The target is a DUF1488 domain-containing protein from Burkholderia.

Target sequence: MTNSFGWTYLRRDSDLVFHHQIGSKTFQVQVTHECLGDVFGSDGTREGDEKALSTNMSQIARIATAKALAGAESPLLVTNSDF

Starting nanobody, numbered sequentially along the chain: EVQLLESGGGEVQPGGSLRLSCAASGFTFSSYWMSWYRQAPGKQREWVSIITTGGATYYAESVKGRFTISRDNAKNTLYLQMSSLRAEDTAVYYCARENLNGDTGNLIEGVDYWGQGTLVTVKP

Here is the predicted structure of the unmutated complex.
């Protein structure tokens, strides 16, 4: 399913993955299942995780952007400790 | 009214250190991600570092290992400890409050309030 920002979601194990353009590069961003639940209040269901990601995309993408500008490579992993 | 007031800039020799402070007022400081940016003469303003409400920190590659961002929520103050300073660090440094409604592709667009800046000059 594509959200209003044009993101395409994938599943990787229990995590959600999307592509995010930062400058001229496209990065794969992986958000852990635990982060979606613990930080963003997902109920742990597929739909809950997707809603938590979509609702909080601004914060998640900002962390991903900071990591990319700090020199990290794909996939940019977003976890509880990033908040 | 939101205010961000930087201080601590000055002239320093290469290899020296400075600590910048940003006194914040007019908002609940502990509820906002805060950042430092800098602008060298004739260049675009660039991101330096960001600290989240949970205390996670990130640094531009050019300053990683030399600069440390920190915050004291009890004093409503953001800090940037700069060490091993080089001529290319010469710039006006800006304190910034992050707005979570900004565009994900550009950190500057995520800033809703800027300080007036404090000048750091690293002499040759």
């Amino acid at each position: 399913m594509t959200n209003s920002f044009g993101w395409t979601y994938l599943r990787r194990d229990s995590d959600l993955v999307f592509h995010h353009q930062i400058g001229s590069k496209t990065f794969q961003v992986q958000v852990t299942h635990e982060c979606l639940g613990d930080v963003f209040g997902s109920d742990g269901t597929r739909e809950g995780d997707e809603k938590a990601l979509s609702t909080n995309m601004s914060q998640i993408a900002r962390i991903a952007t900071a990591k990319a500008l700090a020199g990290a490579e794909s996939p940019l992993l977003v976890t509880n400790s990033d908040f | 009214e939101v205010q961000l007031l930087e201080s601590g800039g000055g002239e320093v020799q290469p290899g020296g250190s400075l600590r910048l402070s940003c006194a914040a007022s007019g908002f609940t400081f502990s509820s906002y991600w805060m950042s430092w940016y800098r602008q060298a003469p004739g260049k675009q303003r660039e991101w330096v570092s960001i600290i989240t409400t949970g205390g996670a920190t990130y640094y531009a590659e050019s300053v990683k290992g030399r600069f440390t961002i920190s915050r004291d929520n009890a004093k409503n103050t953001l800090y940037l400890q700069m060490s091993s300073l080089r001529a290319e660090d010469t710039a006006v440094y800006y304190c910034a409050r992050e707005n979570l409604n900004g565009d994900t592709g550009n950190l500057i667009e995520g800033v809703d309030y800027w300080g007036q800046g404090t000048l750091v000059t690293v002499k040759p």

All structures and binding effects here are computed rather than measured, and may be mistaken.

## Round 1: Trp33Leu

Trp33Leu shrinks an aromatic residue in the binder's CDR1. Its contacts are unknown, since the starting design cannot be placed reliably on the target. The substitution is expected to lower affinity. The variant's placement is also uncertain, so contacts offer no explanation.

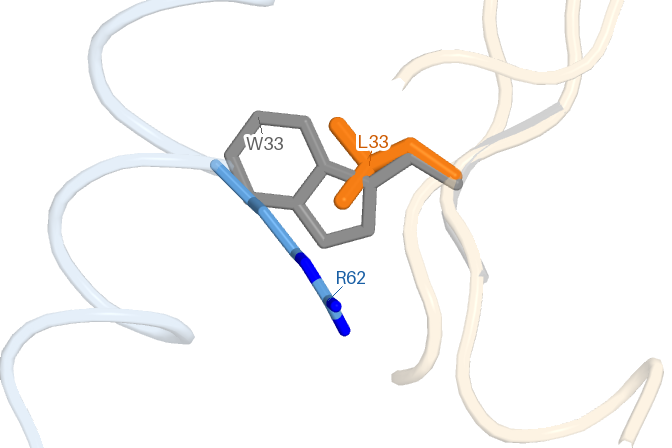
Overlay of Trp33Leu with target Arg62, showing the old side chain in gray, the new in orange and the target in blue. Here and below, any dashes link polar atoms that lie close in one sampled model; the text goes by what most predictions agree on, which may be fewer bonds.

## Round 2: Thr52Met

Thr52Met replaces a small polar CDR2 side chain with a longer, nonpolar one. With it applied, binding is presumably reduced. No dependable complex emerges to show why.

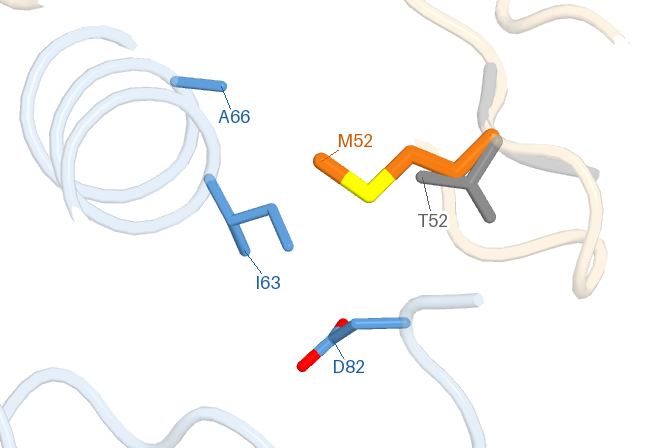
Overlay of Thr52Met with target Ile63, Ala66 and Asp82.

## Round 3: Gly54Asn and Asn101Arg

Gly54Asn adds an amide to CDR2, and Asn101Arg adds a positive charge to CDR3. The best guess is that the pair weakens binding. The binding mode remains unresolved.

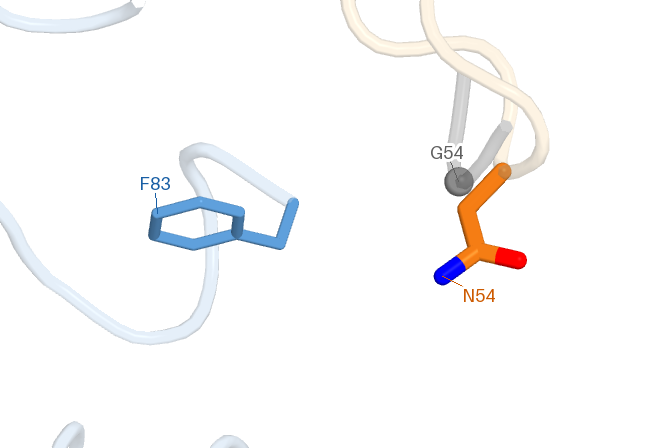
Gly54Asn with target Phe83.

## Round 4: Ala56Asp and Tyr58Asp

Ala56Asp and Tyr58Asp put two negative charges into CDR2. The computed verdict is detrimental, with no trustworthy contacts to interpret.

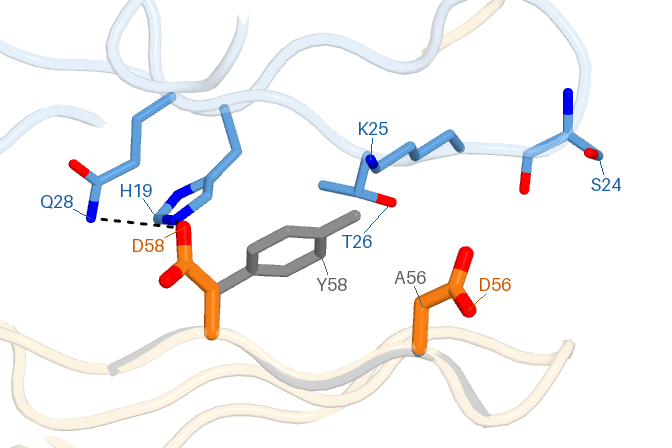
Overlay of Ala56Asp and Tyr58Asp with target His19, Ser24, Lys25, Thr26 and Gln28.

## Round 5: Thr52Trp and Tyr59Met

Thr52Trp brings a large aromatic group into CDR2, while Tyr59Met takes one away. Adding both should make binding weaker. The structure is too uncertain to implicate either.

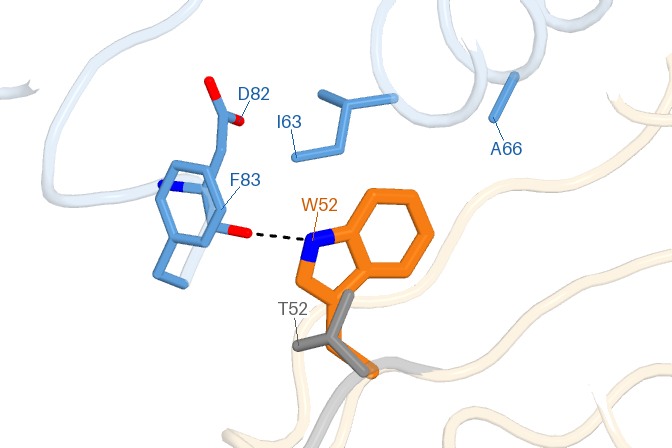
Thr52Trp with target Ile63, Ala66, Asp82 and Phe83.

## Round 6: Ala56Leu and Leu107Ile

Ala56Leu enlarges a CDR2 side chain, and Leu107Ile moves a branch point in CDR3. Together they are expected to lower affinity, again without a clear binding mode.

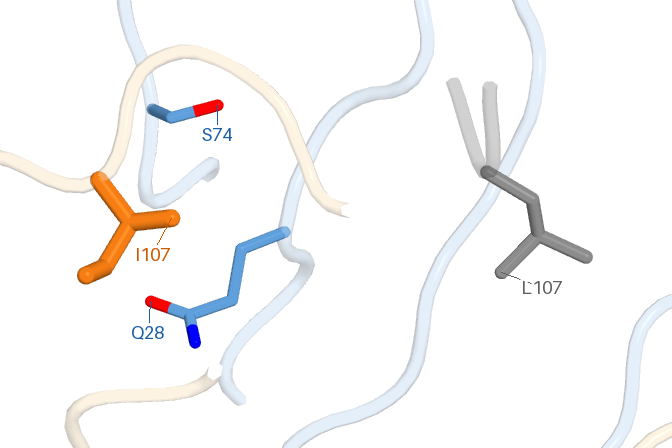
Overlay of Leu107Ile with target Gln28 and Ser74.

## Round 7: Tyr58Arg and Leu107His

Tyr58Arg and Leu107His make CDR2 and CDR3 more polar. With both applied, binding is presumably reduced. Where this variant sits is also unclear.

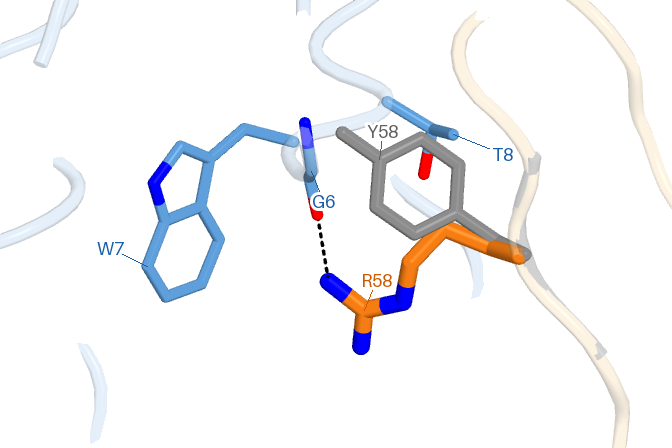
Overlay of Tyr58Arg with target Gly6, Trp7 and Thr8.

## Round 8: Ile108Gly

Ile108Gly removes a hydrophobic CDR3 side chain and frees the backbone. The prediction is that it weakens binding, for reasons the uncertain structure cannot supply. The starting sequence remains the best design so far.

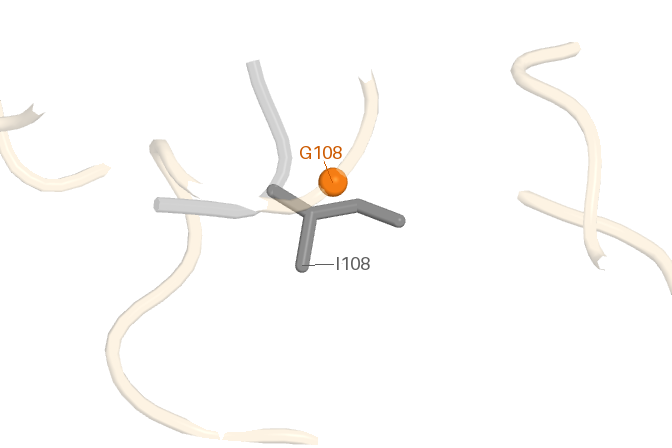
Ile108Gly, with no target residue near enough to draw.

## Round 9: Glu98Asp

Glu98Asp shortens an acidic CDR3 residue that has no established contacts. The computed verdict is strongly beneficial, making this the best design so far.

The nanobody now takes a well-defined position, with Asp98 forming a salt bridge to Arg62 on a target helix. Both side chains carry the same charge, so geometry is the likely difference: the shorter one may hold its carboxylate where the arginine can pair with it.

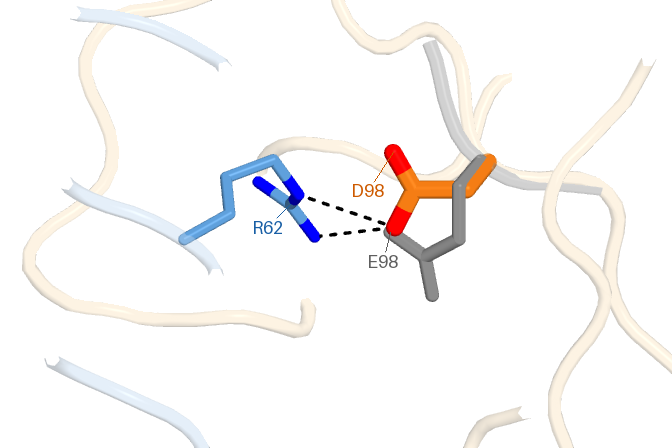
Glu98Asp with target Arg62.

## Round 10: Asp98Glu and Gly102Lys

Asp98Glu lengthens the residue paired with target Arg62. Gly102Lys replaces a CDR3 glycine whose backbone hydrogen-bonds to target Ser58. Adding both should make binding much weaker.

The complex loses its definition. The return to glutamate is the likely cause, given round 9, although the lysine is not tested alone.

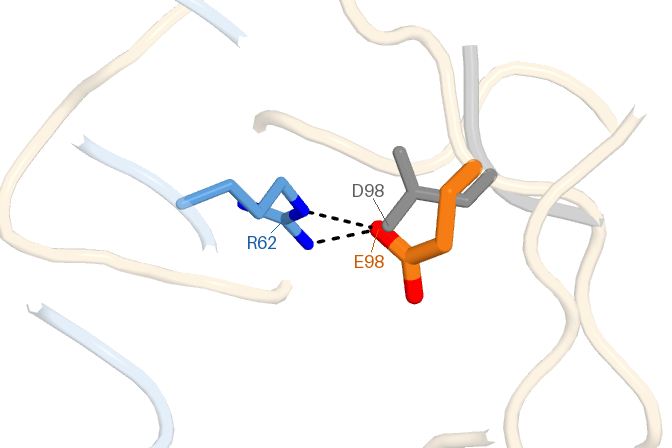
Asp98Glu with target Arg62.

## Round 11: Gly102Arg and Gly110Ala

Gly102Arg and Gly110Ala replace two CDR3 glycines, the first bonded through its backbone to target Ser58 and the second just grazing target Arg62. The pair is expected to raise affinity greatly and is carried forward.

Arg102 keeps the backbone bond to Ser58 and adds one to Arg62, while Ala110 rests against Arg62. The backbones of binder Asn99 and Thr104 also bond to Arg62, and binder Gly54 gains a main-chain bond with target Phe83. Binder Leu107 gives up its backbone bond to Arg62 and its contact with target Leu69. Replacing flexible glycines may settle the loop around Arg62, but the credit cannot be divided between them.

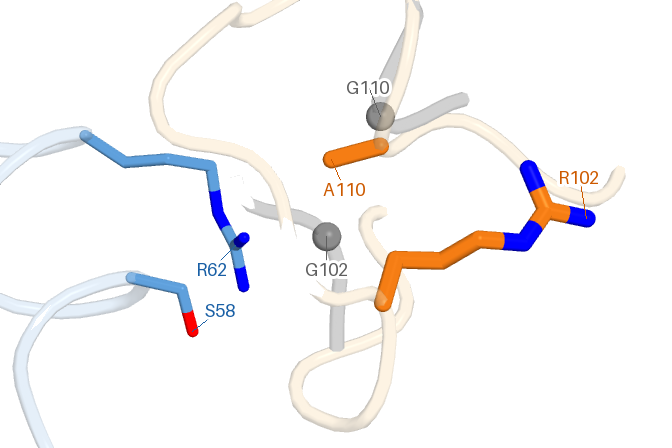
Gly102Arg and Gly110Ala with target Ser58 and Arg62.

## Round 12: Thr52Ile and Leu107Ile

Thr52Ile changes a residue that lies against target Phe83 and hydrogen-bonds to its backbone. Leu107Ile reshapes one that contacts target Arg62, Thr65 and Ala66. With both applied, binding is presumably much reduced.

The variant has no reliable placement. Ile52 lacks a hydrogen-bonding hydroxyl, and Ile107 may fit the helix less well. Either could be responsible.

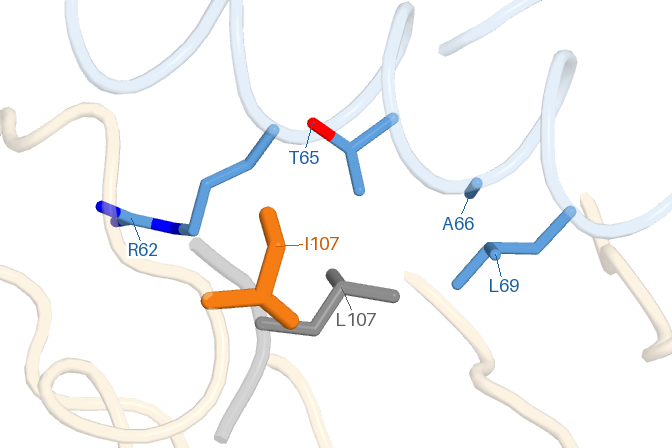
Overlay of Leu107Ile with target Arg62, Thr65, Ala66 and Leu69.

## Round 13: Tyr58Phe and Asp103Lys

Tyr58Phe removes the hydroxyl from a CDR2 residue that lies against target Ile63, Ala66, Lys67 and Asp82, hydrogen-bonding to the side chain and backbone of Asp82. Asp103Lys reverses the charge of a CDR3 residue that only brushes target Ser58. The best guess is that the pair strengthens binding, and both join the best design so far.

Phe58 keeps the packing without the hydrogen bonds, and Lys103 stays peripheral. The ring therefore seems to matter more than the hydroxyl, though the contacts do not explain the gain or assign it to either substitution.

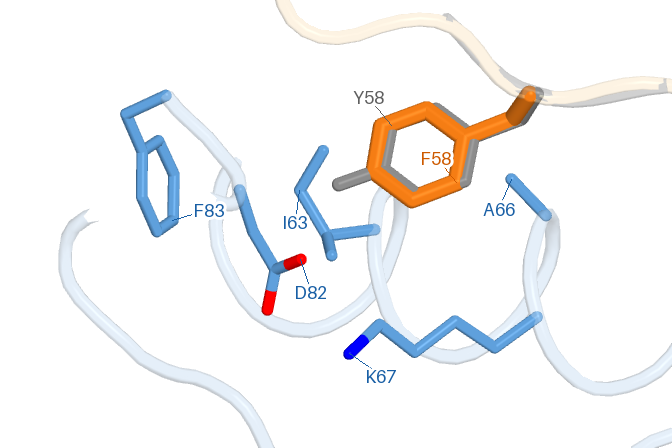
Tyr58Phe with target Ile63, Ala66, Lys67, Asp82 and Phe83.

## Round 14: Thr52Tyr and Leu107Trp

Thr52Tyr and Leu107Trp put large aromatics where the binder meets target Phe83 and the helix face of Arg62, Thr65 and Ala66, respectively. The computed verdict is strongly detrimental. No dependable complex remains, perhaps because one or both sites lack room for a ring.

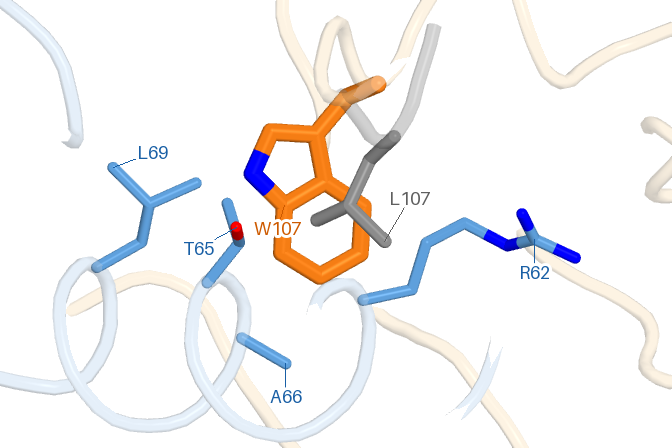
Overlay of Leu107Trp with target Arg62, Thr65, Ala66 and Leu69.

## Round 15: Asp98Pro and Leu107Arg

Asp98Pro removes the salt-bridge partner of target Arg62, and Leu107Arg puts a charge where leucine meets that arginine, Thr65 and Ala66. Adding both should make binding much weaker.

The placement becomes uncertain. Losing an acid and gaining a base plausibly makes the site inhospitable to Arg62, and proline may also distort CDR3.

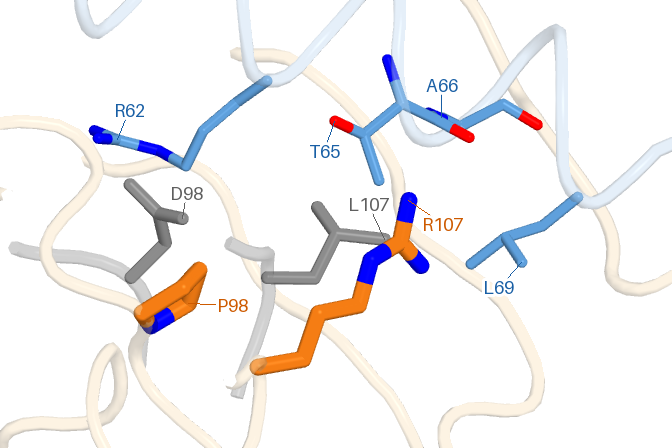
Overlay of Asp98Pro and Leu107Arg with target Arg62, Thr65, Ala66 and Leu69.

## Round 16: Lys103Gly and Thr104Leu

Lys103Gly strips a residue that skims target Ser58, and Thr104Leu changes one whose backbone bonds to target Arg62. Together they are expected to lower affinity sharply.

Gly103 only grazes Arg62, and Leu104 leans on Ser58 without the old backbone bond. Binder Trp33 gains contact with Arg62, but Ala110 loses its packing there, as does Leu107 on target Ala66. The pair appears to loosen the fit of CDR3 around the helix.

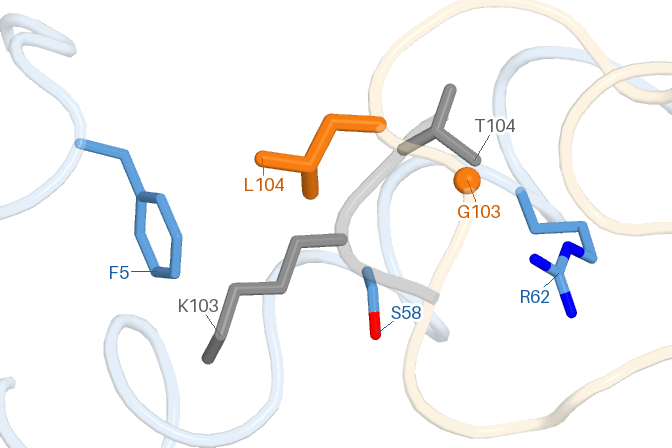
Lys103Gly and Thr104Leu with target Phe5, Ser58 and Arg62.

## Round 17: Thr52Ala and Ala56Thr

Thr52Ala removes the hydroxyl bonded to the backbone of target Phe83. Ala56Thr enlarges a residue nestled against target Asp82 and Phe83. With both applied, binding is presumably much reduced.

Ala52 hardly reaches Asp82 and Phe83. Thr56 contacts target Ser81 and Asp82 and bonds to the Ser81 backbone, but no longer rests on Phe83. The new bond apparently cannot make up for the looser hold on Phe83.

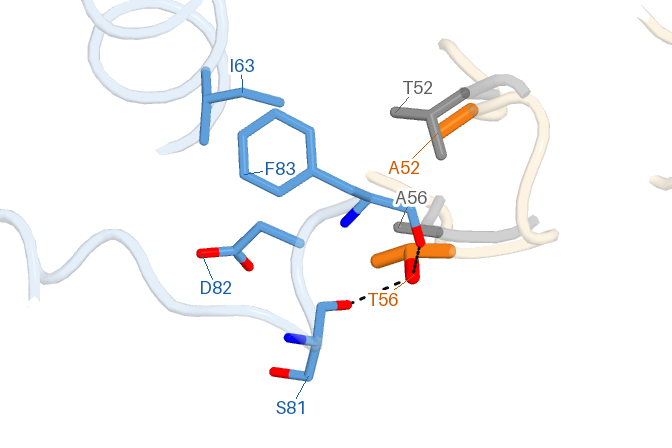
Thr52Ala and Ala56Thr with target Ile63, Ser81, Asp82 and Phe83.

## The resulting design

The best design overall comes from round 13 and is predicted to bind far better than the start, with a confidently modelled interface. It carries Tyr58Phe, Glu98Asp, Gly102Arg, Asp103Lys and Gly110Ala.

Final sequence: EVQLLESGGGEVQPGGSLRLSCAASGFTFSSYWMSWYRQAPGKQREWVSIITTGGATFYAESVKGRFTISRDNAKNTLYLQMSSLRAEDTAVYYCARDNLNRKTGNLIEAVDYWGQGTLVTVKP

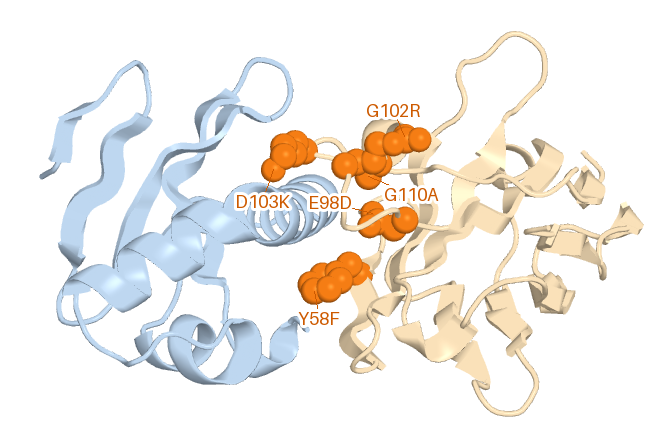
The whole final complex, with the target in pale blue, the binder in pale orange and the substituted side chains as orange spheres.

## What this target wants

The predictions favor a CDR3 that surrounds target Arg62. A short acid at binder position 98 supplies the salt bridge and is the only improvement isolated on its own. The backbones of binder Asn99, Arg102 and Thr104 add hydrogen bonds, while Leu107 and the small Ala110 provide nonpolar packing. Arg102 and Ala110 are favored as a pair over glycines.

In CDR2, they favor the small hydroxyl-bearing Thr52 and compact Ala56 against the target's terminal Phe83, and an aromatic ring at 58 spanning the target helix and Asp82. That ring needs no hydroxyl. Binder Trp33 adds packing on target Gln59, Ile63 and Phe83, and framework Trp47 on target Ala66 and Leu69.

They disfavor glutamate or proline at binder position 98, and Gly103 combined with Leu104. Every variant that replaces Thr52, Ala56 or Leu107 is also predicted to bind less well, although nearly all carry a second substitution that could share the blame.